The target, an antibiotic biosynthesis monooxygenase from Micrococcales: MTKVLYAEFTARPDTVDRVDELIRGLAEDVRREPGNEVFSVYREEADPLRFFVFEVYRDEQAFQDHITAAYGAVFNAELVTLIEEDASRLTWLTPVGDARLSQG

The starting minibinder, 79 residues long: SEELEKMLDAMAEILFEALGKEFEDDPKAKKKNEELKEKFKNLDIKLKEKTVNMLAKGLTMIAENENGEEDSDYGKAFI

The predicted pose of the binder on its target:
Amino acid sequence: MTKVLYAEFTARPDTVDRVDELIRGLAEDVRREPGNEVFSVYREEADPLRFFVFEVYRDEQAFQDHITAAYGAVFNAELVTLIEEDASRLTWLTPVGDARLSQG
Amino acid sequence: SEELEKMLDAMAEILFEALGKEFEDDPKAKKKNEELKEKFKNLDIKLKEKTVNMLAKGLTMIAENENGEEDSDYGKAFI
Repeated sequence: MTKVLYAEFTARPDTVDRVDELIRGLAEDVRREPGNEVFSVYREEADPLRFFVFEVYRDEQAFQDHITAAYGAVFNAELVTLIEEDASRLTWLTPVGDARLSQG
Repeated sequence: SEELEKMLDAMAEILFEALGKEFEDDPKAKKKNEELKEKFKNLDIKLKEKTVNMLAKGLTMIAENENGEEDSDYGKAFI
């Protein structure tokens, strides 16, 4: 079953350029993963310190492969030193109307 | 405490070395690991603790995956 989520985190004014650099690098690595279908990064227009990442993985195994990648470990270890939150916040999603996901 | 910070420094060195071995054919990721290792030295103790915790989670997940095992909520904070 397709795994859909988005991540949120807030850089500090003194770290935002580093956070932007780090997430750009992660996106390059993640988009090379065979099971990643989407890795889209956004900054909130009204508050550009806020980052949003929309992610889609082919199935549960694809997501497990993603979170066990070594480059992700380094990224997340640095990210927690640069953001306002204690850790990035993940929200799991399902499509409205179930066009992609099966109906129970 | 200074004792906790020395312990975090020692743990971080082990964790960065172990993680560095995972990057033998990814020189960009290897360089990023070394850069974080250097920055770690100047972090305050709260940030050192967060960093060590995340490094340990990442390496635990990698080790469990290499053994064909999956056993944690560590992915809850991984982007």

The site centres on the target's helical stretch from Phe63 to Thr81, flanked by charged residues, a loop around Ser88 and a hydrophobic patch including Phe9 and Phe39. All structures and binding effects described here are computed, not measured.

The starting design is the current lead. In its third helix, leucine 55 rests on target Ala77 and asparagine 65 on target Thr68. Is mutating leucine 55 to phenylalanine and asparagine 65 to arginine a predicted improvement or a regression?

A regression. Arg65 adds a salt bridge to target Asp65, and Phe55 reaches target Val74, which binder Leu19 stops touching. The ring may crowd its neighbour, but the two mutations' effects cannot be separated.

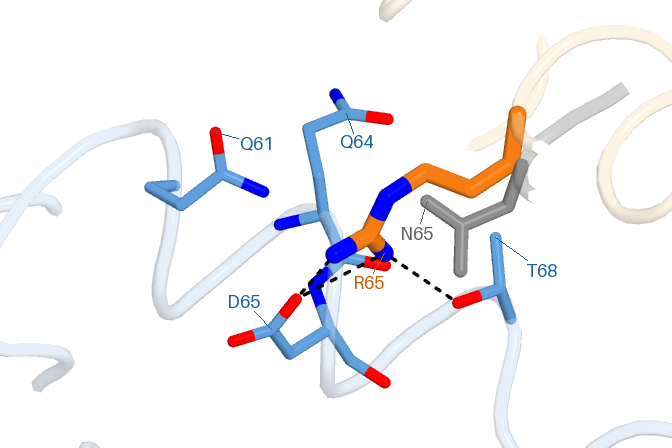
Asparagine 65 to arginine, with the old side chain gray, the new one orange, and target Gln64, Asp65 and Thr68 blue. Each close-up shows one of several predicted models, with close polar atoms joined by dashes; a bond that most other predictions lack is treated as absent in the text.

Alanine 77, in the binder's tail, hydrogen-bonds through its backbone to target Ser88. Does alanine 77 to aspartate make predicted binding better, worse or the same?

Better, and this mutant becomes the current lead. Asp77 keeps the bond and adds packing against target Ala87, which may steady the tail.

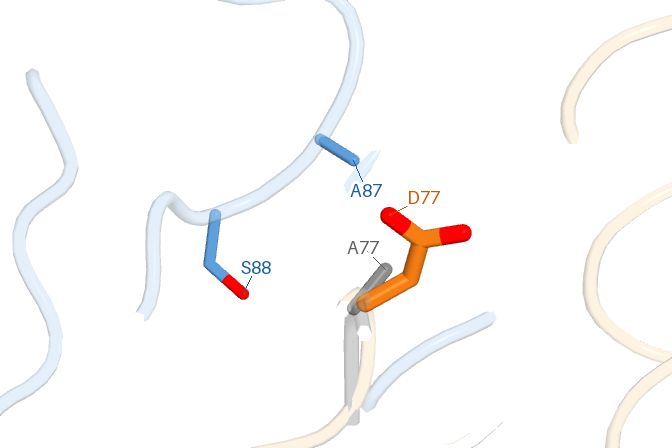
Alanine 77 to aspartate, beside target Ala87 and Ser88.

Binder aspartate 26, in a loop, grazes target Tyr71. Is aspartate 26 to proline expected to gain or lose affinity?

It is expected to lose affinity. Pro26 only brushes target Asp29, and binder Lys50 leaves target Val80, although other contacts form. Proline's rigid backbone may suit this loop poorly.

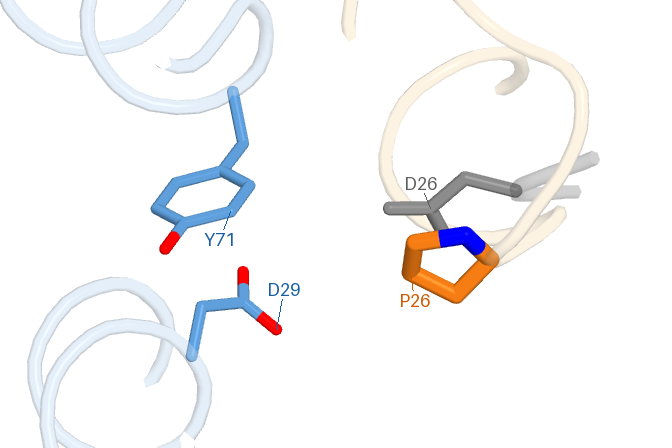
Aspartate 26 to proline, near target Asp29 and Tyr71.

Methionine 54, in the binder's third helix, lies against target Asn76, Ala77 and Val80. Is methionine 54 to tyrosine bad news for predicted binding?

Neither good nor bad, so methionine stays. Tyrosine covers the same residues, suggesting there is room for a ring but little reward.

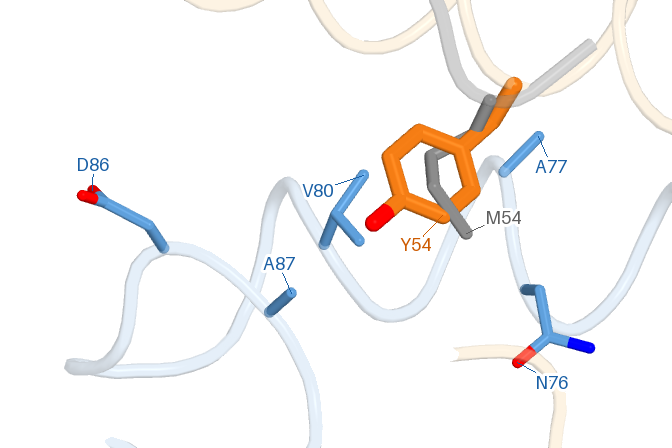
Methionine 54 to tyrosine, with target Asn76, Ala77 and Val80.

Further along that helix, methionine 61 contacts target Ile67. Does methionine 61 to leucine give the target a stronger predicted partner?

No, an equivalent one, which is not kept. The shorter leucine only skims target Ile67 and Thr68; new packing elsewhere, including binder Phe78 against target Gly72, may compensate.

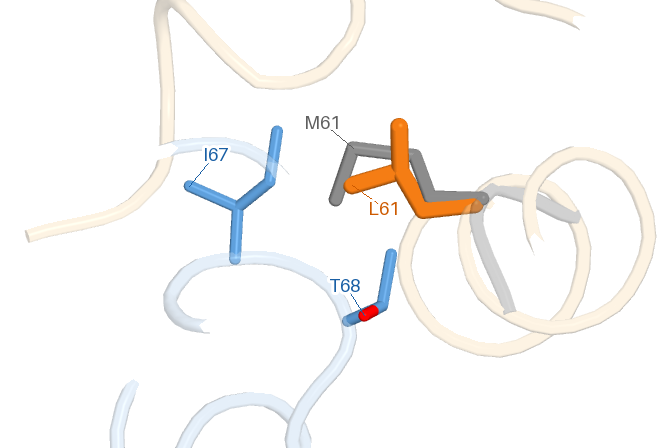
Methionine 61 to leucine, near target Ile67 and Thr68.

Binder leucine 55 sits on target Ala77. For modelled binding, is leucine 55 to isoleucine an improvement or a regression?

A regression. Isoleucine touches the same alanine, so the contacts do not explain it. Branching next to the backbone may fit the helix less well.

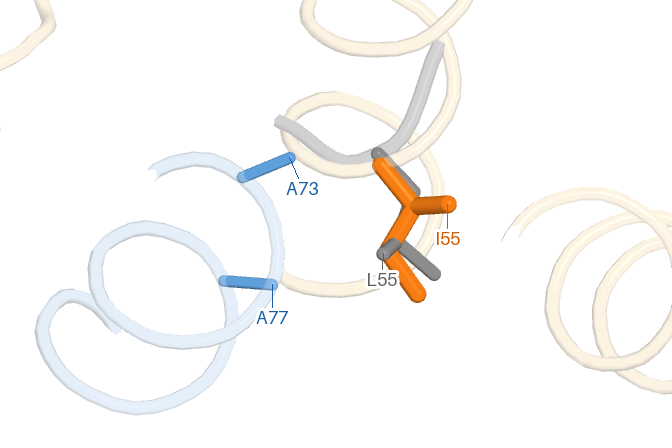
Leucine 55 to isoleucine, facing target Ala73 and Ala77.

Binder asparagine 65 hydrogen-bonds to target Thr68, while aspartate 71, in the following loop, has no lasting contact. With asparagine 65 to lysine and aspartate 71 to leucine, is predicted binding better, worse or the same?

Better, and both mutations join the current lead. Lys65 forms a salt bridge with target Asp65, and Leu71 settles against target Gln64, Ile67 and Thr68. Charge pairing, hydrophobic burial or both could be responsible.

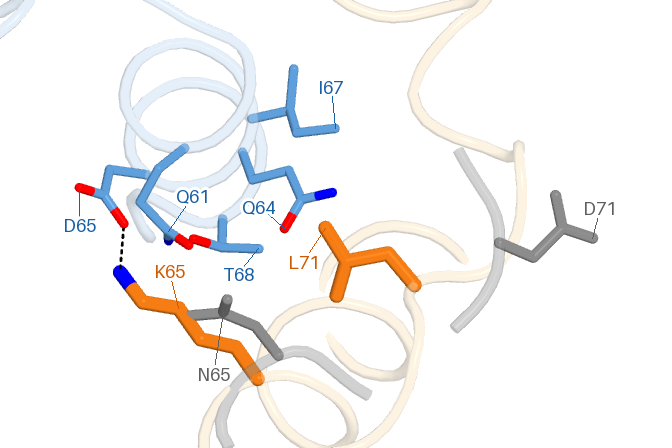
Asparagine 65 to lysine and aspartate 71 to leucine, with target Gln64, Asp65, Ile67 and Thr68.

Leucine 43, in a binder loop, just reaches target Thr81. Does leucine 43 to serine gain or lose predicted affinity?

Neither, and leucine remains. Serine makes no persistent contact, so this peripheral position probably contributes little.

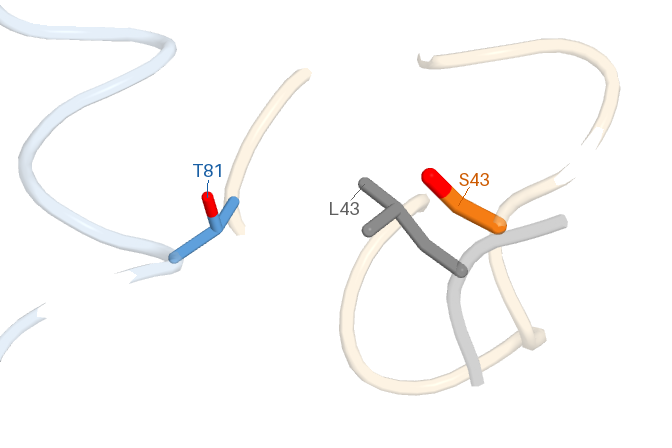
Leucine 43 to serine, near target Thr81.

Lysine 76, in the binder's tail, brushes target Ser88 and Leu90. Is lysine 76 to threonine bad news for computed binding?

Neither good nor bad, and the current lead stands. Threonine only grazes target Leu90; there was apparently little to lose.

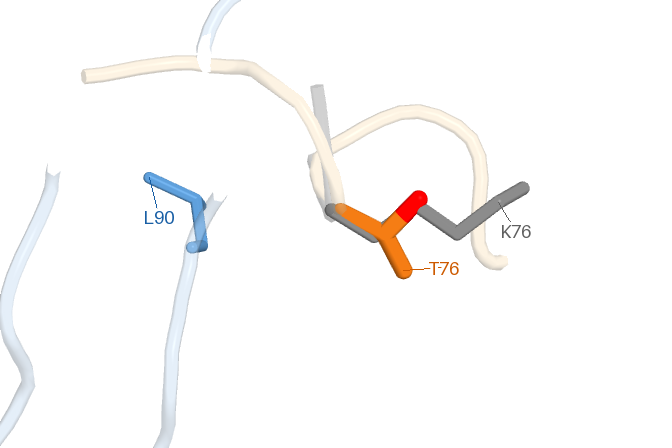
Lysine 76 to threonine, beside target Leu90.

Phenylalanine 23, in the binder's first helix, lies across target Ala70, Tyr71 and Val74. Is phenylalanine 23 to valine predicted to make a stronger partner?

Yes, and it becomes the current lead. Val23 touches only target Ala70, but binder Ala29 now meets target Tyr71, and binder Lys32 meets target Leu22. Removing the ring may let the second helix settle closer.

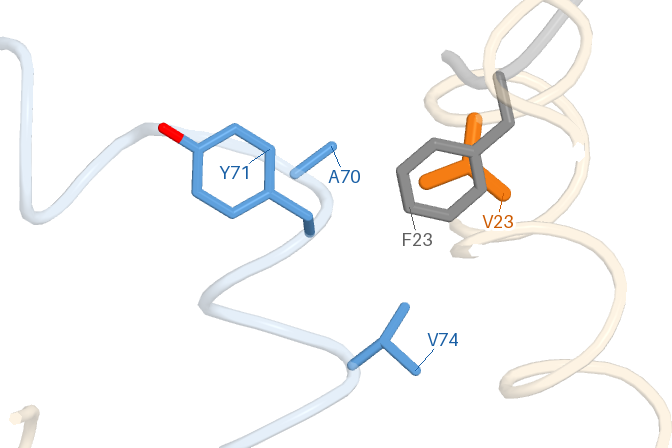
Phenylalanine 23 to valine, with target Ala70, Tyr71 and Val74.

Asparagine 33, in the binder's second helix, touches target Val74; isoleucine 62, in its third, rests on target Thr68 and Ala70. Is asparagine 33 to aspartate with isoleucine 62 to tyrosine a predicted improvement or a regression?

A regression. Asp33 keeps its contact, but Tyr62 merely skims target Thr68. Lost packing or a charge against a nonpolar surface could each be to blame.

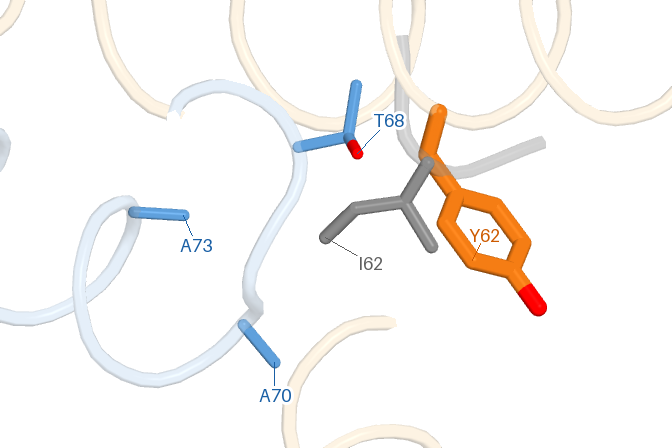
Isoleucine 62 to tyrosine, near target Thr68, Ala70 and Ala73.

The binder's terminal isoleucine 79 nestles among target Ala7, Phe9, Phe39, Phe75, Leu79 and Ser88, its backbone hydrogen-bonded to target His66 and Asn76. Does isoleucine 79 to glutamine gain or lose modelled affinity?

Neither, and isoleucine stays. Glutamine holds none of those contacts, while the backbone of binder Gly75 bonds to target Trp92. The tail may rearrange, but the contacts do not explain why the loss costs so little.

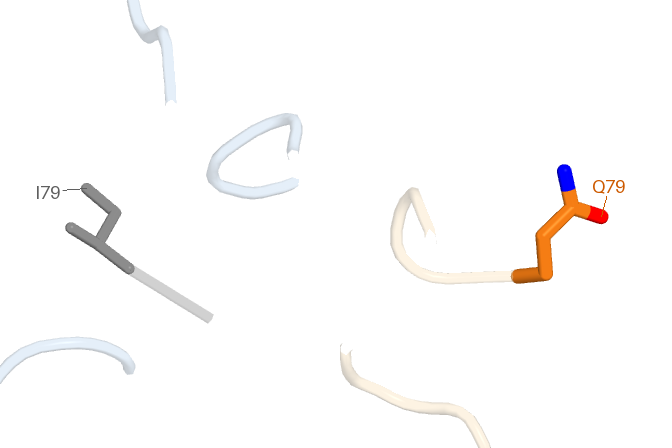
Isoleucine 79 to glutamine, with the old binder laid onto the new pose.

Lysine 28, in the binder's second helix, pairs with target Glu28 and Asp29 but lies near target Arg32. Binder lysine 65 pairs with target Asp65. Is lysine 28 to aspartate with lysine 65 to histidine bad news for predicted binding?

Neither good nor bad; both lysines stay. Asp28 disengages, while His65 hydrogen-bonds to target Asp65 and touches target Gln64 and Thr68. The effects may be small or may cancel.

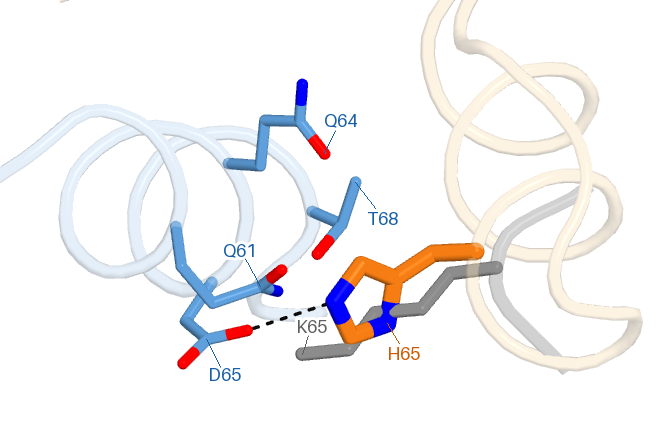
Lysine 65 to histidine, with target Gln64, Asp65 and Thr68.

Binder methionine 54 still covers target Asn76, Ala77 and Val80. Does methionine 54 to valine make a stronger predicted partner?

No, an equivalent one, and it is set aside. Valine, like tyrosine, reaches the same residues, so size seems to matter little here.

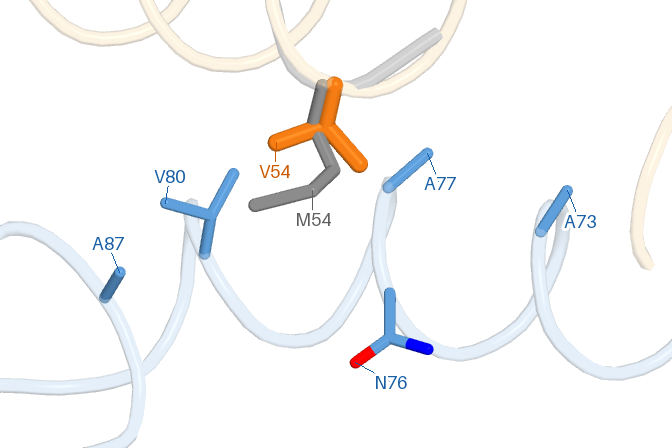
Methionine 54 to valine, facing target Asn76, Ala77 and Val80.

Phenylalanine 78, in the binder's tail, leans on target Asn76. Is phenylalanine 78 to valine a predicted improvement or a regression?

Neither; the mutant is on par and is not kept. Valine makes only glancing contacts, perhaps offset by new backbone hydrogen bonds from binder Gly75 and Lys76 to target Trp92 and Leu90, respectively.

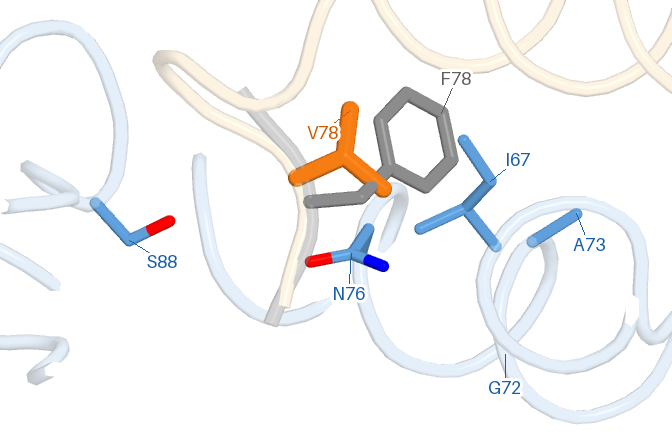
Phenylalanine 78 to valine, near target Ala73, Asn76 and Ser88.

Binder lysine 76 lightly touches target Ser88 and Leu90. Does lysine 76 to tryptophan leave computed binding better, worse or the same?

The same, so lysine remains. Even this large ring only brushes target Leu90, as threonine does, suggesting a position largely outside the interface.

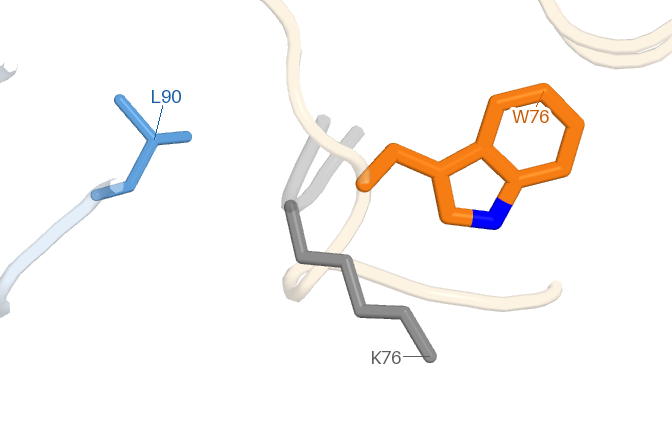
Lysine 76 to tryptophan, beside target Leu90.

In the binder's second helix, lysine 32 touches target Leu22 and glutamate 35 pairs with target Arg18. Does lysine 32 to methionine with glutamate 35 to aspartate gain or lose predicted affinity?

Neither, leaving the current lead unchanged. Met32 adds contact with target Val74, while the shorter Asp35 loses the salt bridge, possibly an even trade.

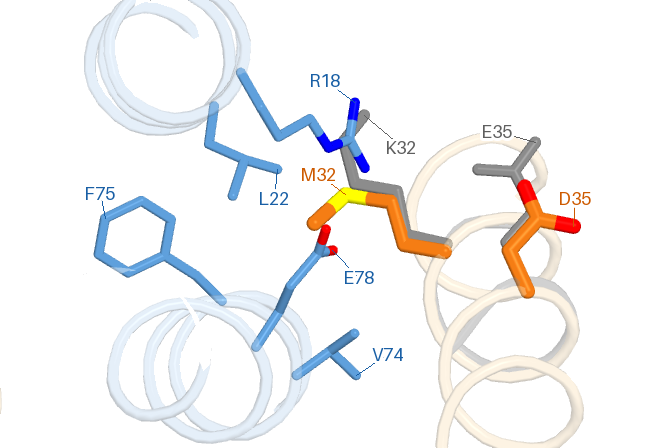
Lysine 32 to methionine and glutamate 35 to aspartate, with target Arg18, Leu22 and Val74.

Binder aspartate 77 rests on target Ala87, its backbone bonded to target Ser88. Is aspartate 77 to threonine bad news for modelled binding?

Neither good nor bad, and aspartate stays. Threonine keeps both interactions, so aspartate's advantage over alanine probably comes from packing rather than charge.

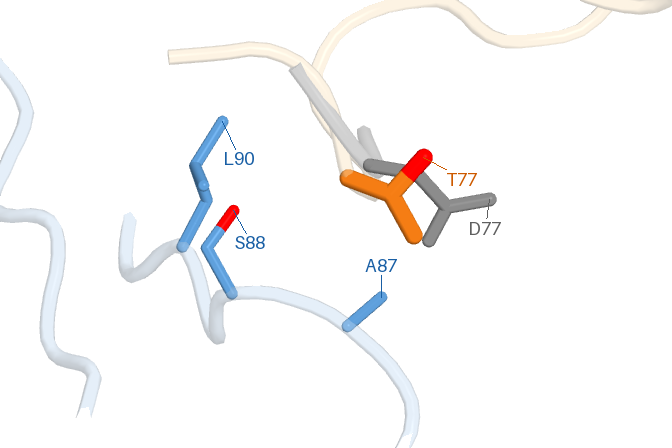
Aspartate 77 to threonine, with target Ala87, Ser88 and Leu90.

The best design overall carries Val23, Lys65, Leu71 and Asp77: SEELEKMLDAMAEILFEALGKEVEDDPKAKKKNEELKEKFKNLDIKLKEKTVNMLAKGLTMIAEKENGEELSDYGKDFI

It is predicted to bind far better than the start, with a confidently modelled interface.

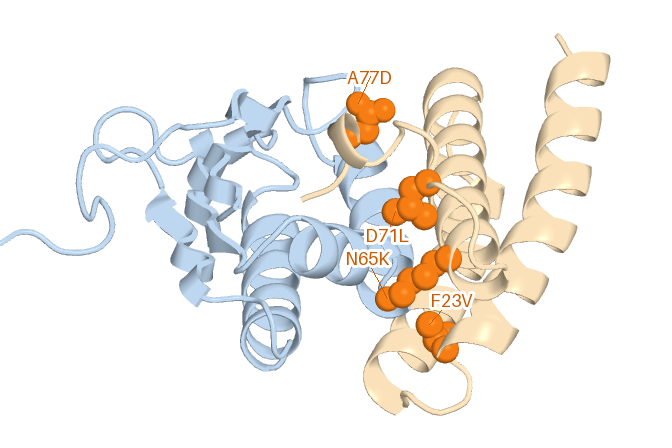
The final complex, with the target pale blue, the binder pale orange and side chains that differ from the start as orange spheres.

The predictions favor a binder that lays aliphatic side chains along the target's helical stretch: valine rather than phenylalanine at binder position 23, over target Ala70, and leucine at 55, over target Ala77. They also favor binder Lys65 and Leu71 as a pair, setting a positive charge by target Asp65 and a hydrophobe on target Ile67. Binder position 77 does best with a side chain that reaches target Ala87, such as aspartate or threonine.

In the binder, they argue against proline at 26, isoleucine at 55, and the combinations of Phe55 with Arg65 and Asp33 with Tyr62. Binder positions 43, 54, 61, 76, 78 and even the closely packed 79 tolerate the replacements tried, so extensive contact alone does not show that a residue is needed.